A glutamate stood at the rim of a largely hydrophobic, helical patch on the target, the carbohydrate diacid regulator from Eubacteriales, whose sequence here may represent a single domain. A 66-residue minibinder was edited against this patch, each variant being made from and compared with the best design so far, termed the working design. Nothing was measured in the laboratory: all structures and outcomes were computed.

The target sequence was: MGVKDQARSFKEAQVSLEVGKVFDTEKTIVRYDNLGIARLIYQLPTTLCEMFLREVFIKGSIDSLDKETLFTIQKFFENNLNVSETSRKLFVHRNTLVYRLEKIKKLTGLDLREFDHAIVFKVALMVKKYLTANPVKY

The starting binder sequence was: SKKLTKSEKKEEVERIRRLEALLVFIVAVVVKRVGKRGNKKRVREIVALGKSKMKQLRKKLKELES

Folding the sequences together gives this model.
């Protein structure tokens, strides 16, 4: 098994084997509280986590989100990425919610109405929270 | 050092499996986004980091399952 085979094997085997497991993890994000996932993130290479954040939140785009927008995101996740249900729970018109989601998409390139994008966004938020935390606080 | 109980070994195996899944997810996301921008050197660096960590995790799993 040569070096080229190892590189190809890593990508192909990891994608096919872990797609099912990653989907289960993404669909069952509720089964991991923030503390549980933080313990996993802690054991990843810091450099990889920093690269991940830089690629997902280009130019620190996440830092520009206000508390109202972050609350909207939280409620959107709680209501299974359902625009109508979330707008009802927030007591806003559907168009207002769509506007907030479009703002997030412009800032991050992620459309939270798409499940894959929403999962990437949530994992990136957890990684960011971990990386900005003071290690002494853990 | 200290040896893990059977229960502790089972928990550690489960933790490592979940860590493998998270690692693959993160690497895949970064590779896809960096690859879209055509930075092949950076893609190779990311894959190397992922492979190095994966090798460490698989070695640890082998030790725990022996």
């Amino acid at each position: 098994m040569g070096v080229k085979d190892q590189a190809r094997s890593f990508k192909e085997a990891q994608v096919s084997l872990e797609v099912g497991k990653v989907f289960d993890t993404e669909k069952t994000i509720v089964r991991y509280d923030n503390l549980g996932i933080a313990r996993l993130i802690y054991q990843l290479p810091t450099t990889l986590c920093e690269m991940f954040l830089r690629e997902v939140f280009i130019k620190g785009s996440i830092d520009s989100l206000d508390k109202e927008t972050l609350f909207t995101i939280q409620k959107f996740f709680e209501n299974n990425l359902n625009v109508s249900e979330t707008s009802r729970k927030l007591f806003v018109h559907r168009n207002t919610l769509v506007y907030r989601l479009e703002k997030i998409k412009k800032l991050t390139g992620l459309d939270l109405r798409e499940f894959d994008h929403a999962i990437v966004f949530k994992v990136a938020l957890m990684v960011k929270k971990y990386l900005t935390a003071n290690p002494v606080k853990y | 050092s200290k040896k893990l109980t059977k229960s502790e070994k089972k928990e550690e195996v489960e933790r490592i499996r979940r860590l493998e899944a998270l690692l693959v997810f993160i690497v895949a996301v970064v590779v896809k986004r960096v690859g879209k921008r055509g930075n092949k050197k950076r893609v190779r660096e990311i894959v190397a980091l992922g492979k190095s960590k994966m090798k460490q995790l698989r070695k640890k799993l082998k030790e725990l399952e022996s």

In the starting model, the binder's first helix laid a nonpolar face across target Leu40, Ile41, Leu44, Leu48 and Phe52, and reached Ile119, Val120 and Val123. Farther along, it met the rim glutamate, target Glu55. The second helix ran past target Pro45, Thr47 and Met51.

The first variant combined L23F, R42Y and E45I. Binder Leu23, in the first helix, had rested on target Leu44, while in the second helix Arg42 lay near the like charge of target Arg54 and Glu45 grazed target Met51. In this binder, the edits were predicted to reduce binding greatly. No reliable complex emerged, so the cause could not be traced to any one edit.

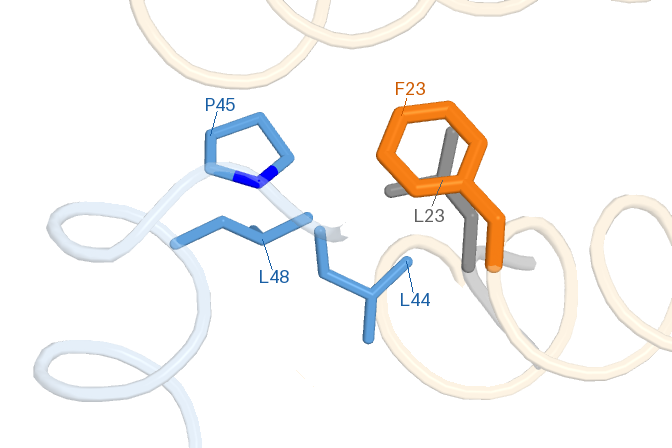
The L23F edit beside target Leu44, Pro45 and Leu48, with the old side chain in gray, the new in orange and target residues in blue. In every panel, a dashed line is a polar contact in that particular model; the description keeps to bonds found in a majority of the models.

K51L replaced a second-helix lysine that lay against target Phe10. The modelled complex was likely looser than with the working design. The leucine only brushed target Ser9. A shorter, branched side chain may have reached the aromatic ring less readily, although the contacts alone did not establish the cause.

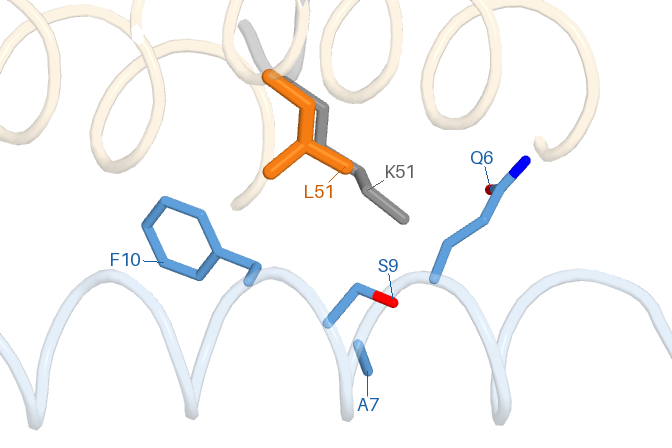
The K51L edit with target Gln6, Ala7, Ser9 and Phe10.

R18E reversed the charge of a first-helix arginine that hydrogen-bonded to target Tyr32 and leaned on target Leu40. Were it adopted, the target was expected to be held about equally tightly. The glutamate lost the hydrogen bond and scarcely reached Leu40, while binder Val30 gained contact with target Met51. The arginine's interactions were probably dispensable or easily offset.

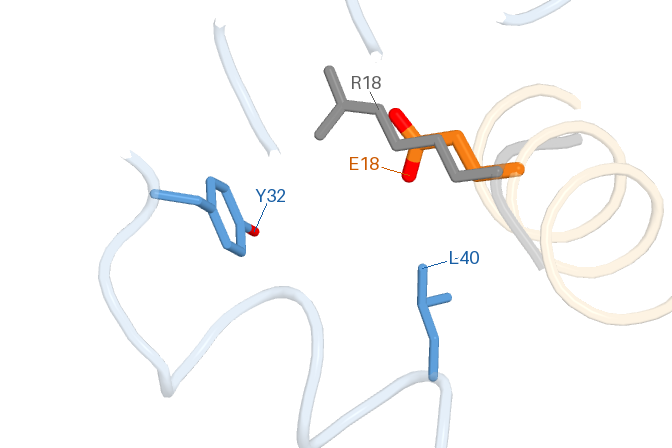
The R18E edit with target Tyr32 and Leu40.

A21G, V24A and K53F came together. Binder Ala21 had grazed target Glu18 and Val22, binder Val24 had touched target Gln14, and Lys53, in the second helix, had rested on target Pro45 while hydrogen-bonding to the backbone of target Gln43. The edits left the predicted hold much as it was. Gly21 made no lasting contact, Ala24 brushed target Phe10, and Phe53 settled on target Leu44 and Pro45. Nonpolar contact by the ring may have compensated for the lost hydrogen bond.

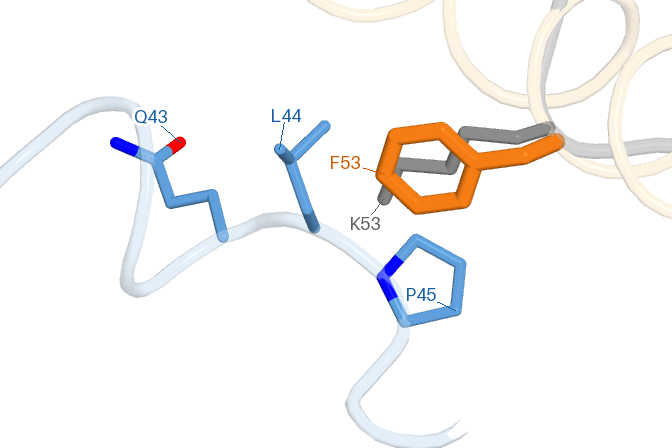
The K53F edit with target Gln43, Leu44 and Pro45, the old binder overlaid on the new pose.

Another variant carried V24S, R33D and R42E. Binder Val24 had adjoined target Gln14, and binder Arg42 had sat near target Arg54. Arg33, in the first helix, had lain along target Glu55 and hydrogen-bonded to its backbone and that of target Thr108. These edits sharply reduced predicted binding, and the binder could not be placed with confidence. Aspartate cannot reproduce arginine's reach or donate its hydrogen bonds, and might repel Glu55, but its effect was not isolated.

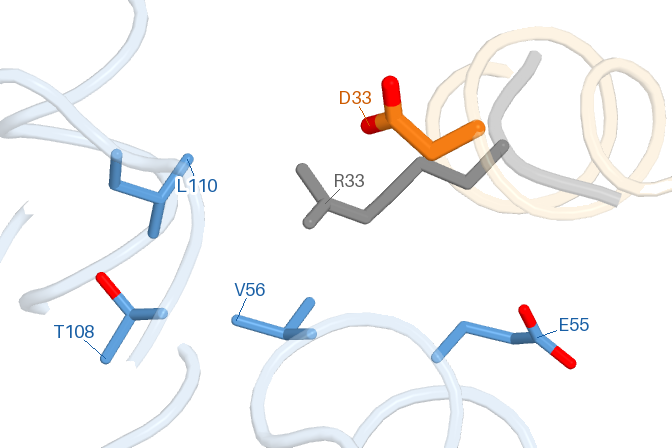
The R33D edit with target Glu55, Val56, Thr108 and Leu110, the variant overlaid on the earlier pose.

L19D, V24L and K51E altered both helices. Binder Leu19 had nestled among target Leu40, Gln43 and Leu44, while binder Val24 and Lys51 had met target Gln14 and Phe10, respectively. The complex was predicted to be far looser than with the working design. No dependable arrangement was found. A carboxylate beside two target leucines was a plausible liability, though the other edits may have shared the cost.

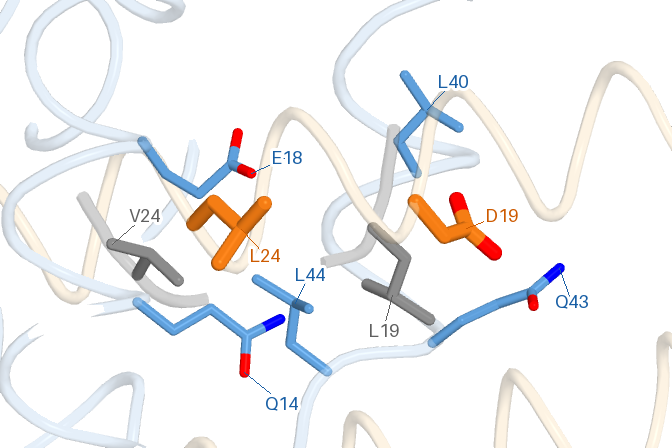
The L19D and V24L edits with target Gln14, Glu18, Leu40, Gln43 and Leu44.

L23E changed only the first-helix leucine that rested on target Leu44. If it were adopted, the target would, by prediction, be held much more weakly. The glutamate still lay against Leu44, but binder Arg18 no longer rested on target Leu40, nor binder Lys51 on target Phe10. The likely penalty was that of drawing a charge out of water onto a nonpolar surface, where keeping a contact need not preserve its benefit.

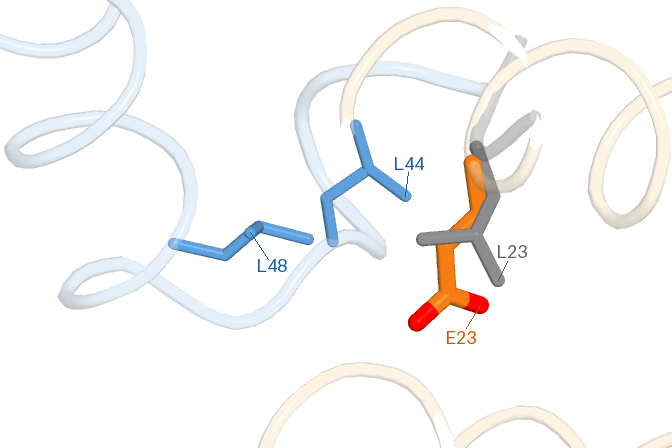
The L23E edit with target Leu44 and Leu48.

L19W, V24H and R33Y placed rings along the first helix. The original residues had touched, respectively, the target's Leu40, Gln43 and Leu44 cluster, its Gln14, and its Glu55 and Thr108. The edits left the computed hold far looser, with no trustworthy placement of the binder. Crowding by tryptophan and loss of the arginine's hydrogen bonds were both possible causes.

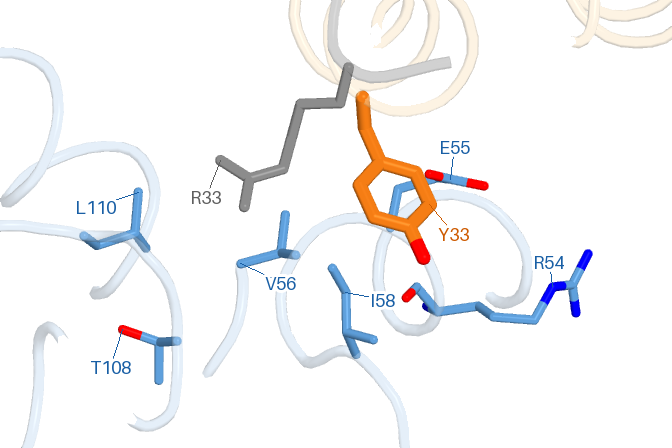
The R33Y edit with target Arg54, Glu55, Val56, Ile58, Thr108 and Leu110, the variant overlaid on the earlier pose.

R15I, L19M and G50F were applied jointly. Binder Arg15 had hydrogen-bonded to target Gln43, binder Leu19 had contacted target Leu40, Gln43 and Leu44, and binder Gly50 had skimmed target Phe10. In this binder, the combination greatly reduced modelled binding. Ile15 only grazed Leu40, Met19 kept Leu40 and Gln43 but lost Leu44, and Phe50 found no stable partner. Other binder residues lost contact with target Phe10 and Gln14, perhaps because the added bulk shifted the helices, but no single edit could be blamed.

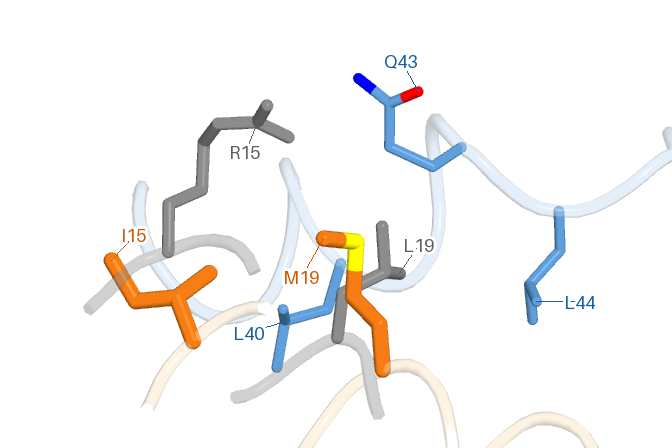
The L19M and R15I edits with target Leu40, Gln43 and Leu44.

R42Q removed the second-helix positive charge that lay close to target Arg54. The predicted complex was about as tight as with the working design. Gln42 and binder Val30 both came to rest on target Met51, while binder Arg18 slipped off target Leu40. The repulsion between the arginines had probably cost little, since water can screen such charges.

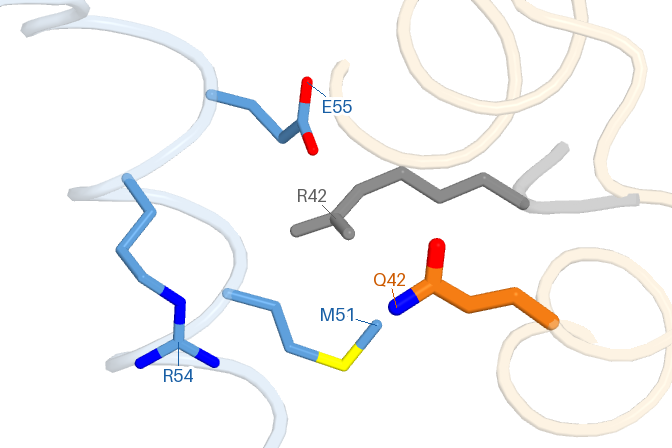
The R42Q edit with target Met51, Arg54 and Glu55.

R15Y, V24L and R37N all fell in the first helix, where Arg15 had hydrogen-bonded to target Gln43, Val24 had touched target Gln14, and Arg37 had formed a salt bridge with target Glu55. With these adopted, the target was expected to be held about as tightly as before. Tyr15 lay against target Arg39 and Leu40, whereas Leu24 and Asn37 had no persistent partners. The salt bridge thus appeared expendable, unless the tyrosine compensated. Binder Lys51 also left target Phe10, suggesting that losing this contact did not fully explain K51L.

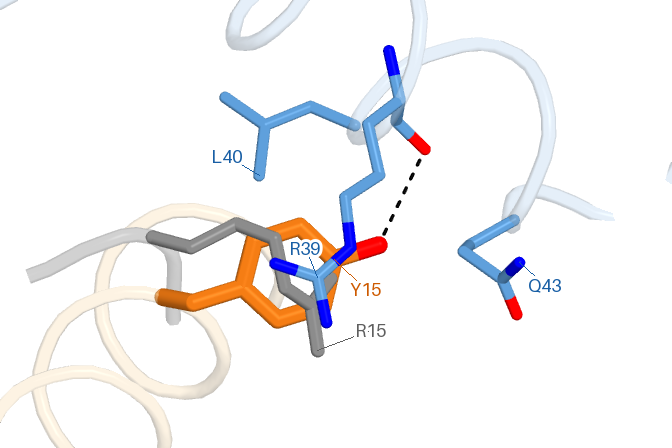
The R15Y edit with target Arg39, Leu40 and Gln43.

L19T put a smaller, hydroxyl-bearing residue in place of the leucine among target Leu40, Gln43 and Leu44. It left the predicted hold tighter, and this variant became the working design. Thr19 touched the same residues only lightly, and binder Val30 gained contact with target Met51, a change also seen in neutral variants and therefore an insufficient explanation. A small, uncharged side chain may have suited this partly polar spot better than the charged or larger ones tried earlier, though those had never been tested alone.

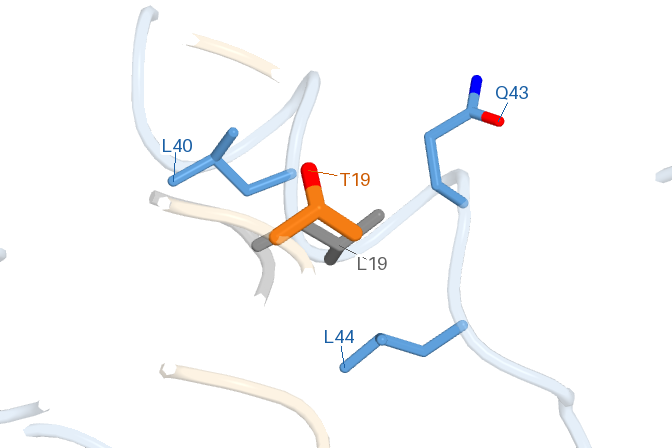
The L19T edit with target Leu40, Gln43 and Leu44.

V24M was made with Thr19 in place, where binder Val24 now leaned on target Val15. In this binder, the edit did not appreciably alter predicted binding. The methionine merely skimmed target Lys11 and Val15, suggesting a peripheral position with no pocket to reward a longer side chain.

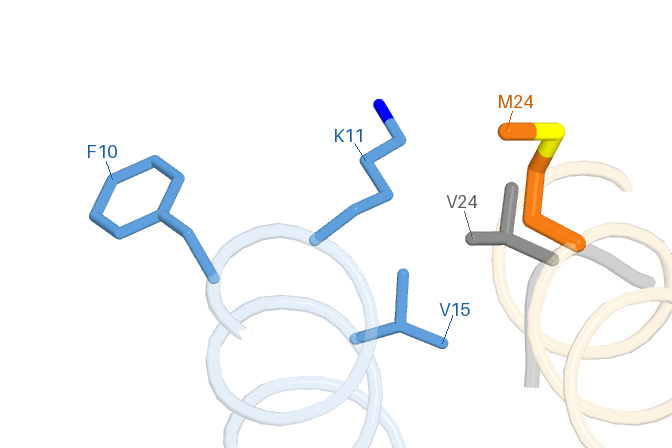
The V24M edit with target Phe10, Lys11 and Val15.

V34R replaced a first-helix valine that sat against target Glu55. The modelled complex was likely looser than with the working design. Arg34 kept that contact and added a salt bridge to Glu55, while binder Val30 moved from target Met51 to Glu55. With binder Arg33 and Arg37 already nearby, another arginine may have cost more in crowding and repulsion than the ion pair returned.

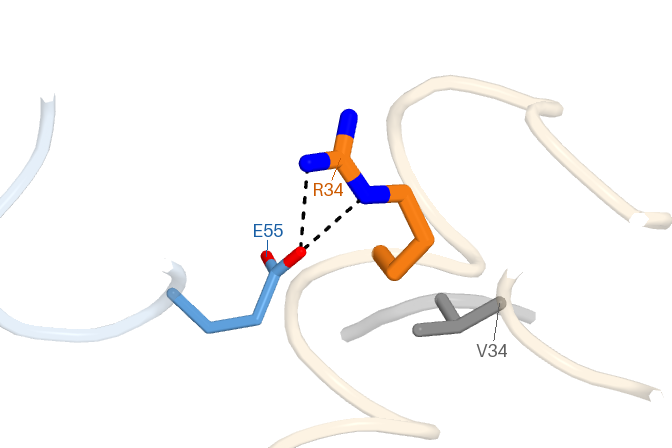
The V34R edit with target Glu55.

V24A, V34A and I46A shortened binder side chains that had rested on target Val15, Glu55 and Met51, respectively. With them adopted, the target was predicted to be held more tightly, and all three joined L19T in the working design. Ala24 had no lasting contact, Ala46 brushed target Leu48 and Met51, and the Ala34 backbone hydrogen-bonded to Glu55. Binder Arg37 reached target Ile58, and binder Arg42 exchanged its contact with Met51 for a salt bridge to Glu55. Reduced bulk may have allowed a closer fit around the glutamate, although no one alanine could be credited.

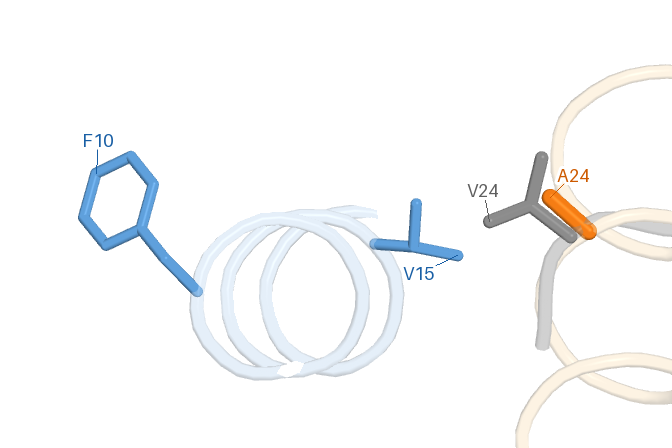
The V24A edit with target Phe10 and Val15.

T19Y, V27D and R37W spanned the first helix. Thr19 had touched target Gln43, Val27 had lain on target Leu48, and Arg37 had paired with target Glu55 while contacting target Ile58. The edits left the computed hold far looser than that of the working design, and no credible complex was obtained. An aspartate facing Leu48 would probably be costly to bury, but either aromatic residue could also have interfered.

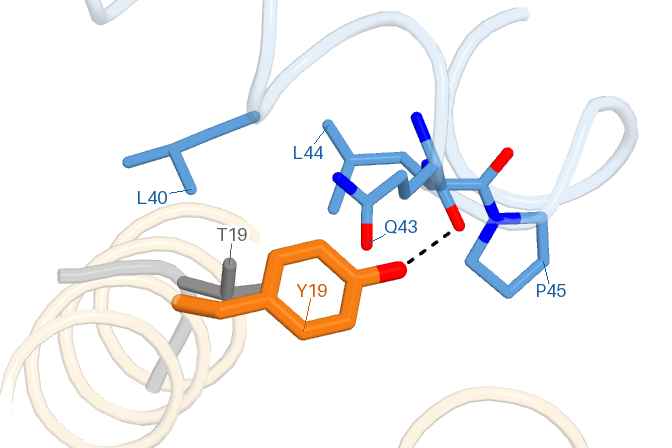
The T19Y edit with target Leu40, Gln43, Leu44 and Pro45.

K53F, now made alone, replaced the lysine that rested on target Pro45 and hydrogen-bonded to the backbone of target Gln43. In this binder, it was predicted to leave binding essentially unaltered, and it was not retained. The ring covered target Gln43, Leu44 and Pro45, binder Thr19 gained a hydrogen bond to Gln43, and binder Arg42 regained target Met51. As before, the new contacts seemed roughly to balance the lost one.

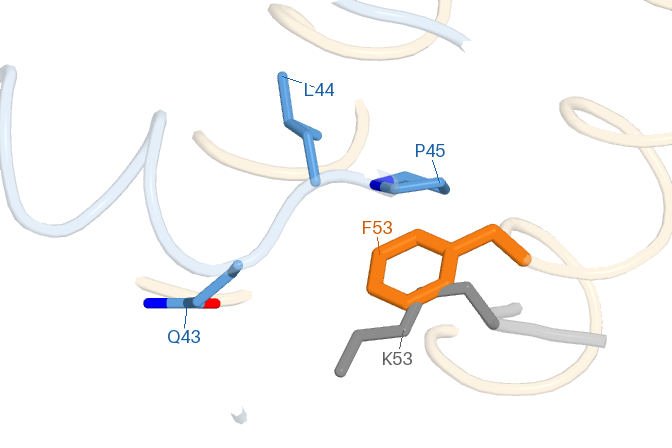
The K53F edit with target Gln43, Leu44 and Pro45.

The best design overall carried L19T, V24A, V34A and I46A. Its interface was modelled with confidence, and it was predicted to bind far better than the starting binder.

Its sequence was: SKKLTKSEKKEEVERIRRTEALLAFIVAVVVKRAGKRGNKKRVREAVALGKSKMKQLRKKLKELES

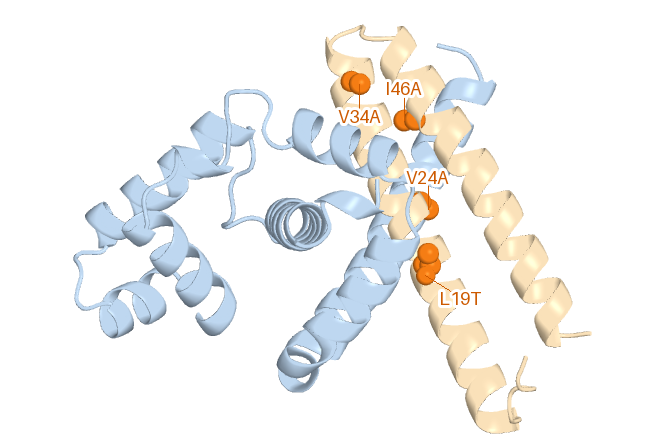
The whole final complex, with the target in pale blue, the binder in pale orange and side chains that differ from the start as orange spheres.

Taken together, the predictions favored a nonpolar helical face, formed by binder Leu22, Leu23, Phe25, Ile26, Val27, Val29 and Val30, over the target surface around Leu40, Leu44, Leu48, Phe52 and Val120. Of these binder positions, only 23 was edited alone, and a negative charge there was strongly disfavored; the roles of the others were inferred mainly from their contacts. At the rim, binder Arg33 supplied long-reaching hydrogen bonds to the target backbone at Glu55 and Thr108. Both variants lacking it fared far worse, albeit with other edits present.

Around this core, the predictions favored small side chains on the binder: threonine at 19 and, as a group, alanines at 24, 34 and 46. Lysine was preferred to leucine at 51, while positions 18, 24, 42 and 53 each tolerated a single edit without gain. The models argued against placing acidic residues opposite the target's leucines and against adding an arginine at binder position 34, even though it formed a salt bridge. Less certainly, they also argued against large side chains at binder position 19.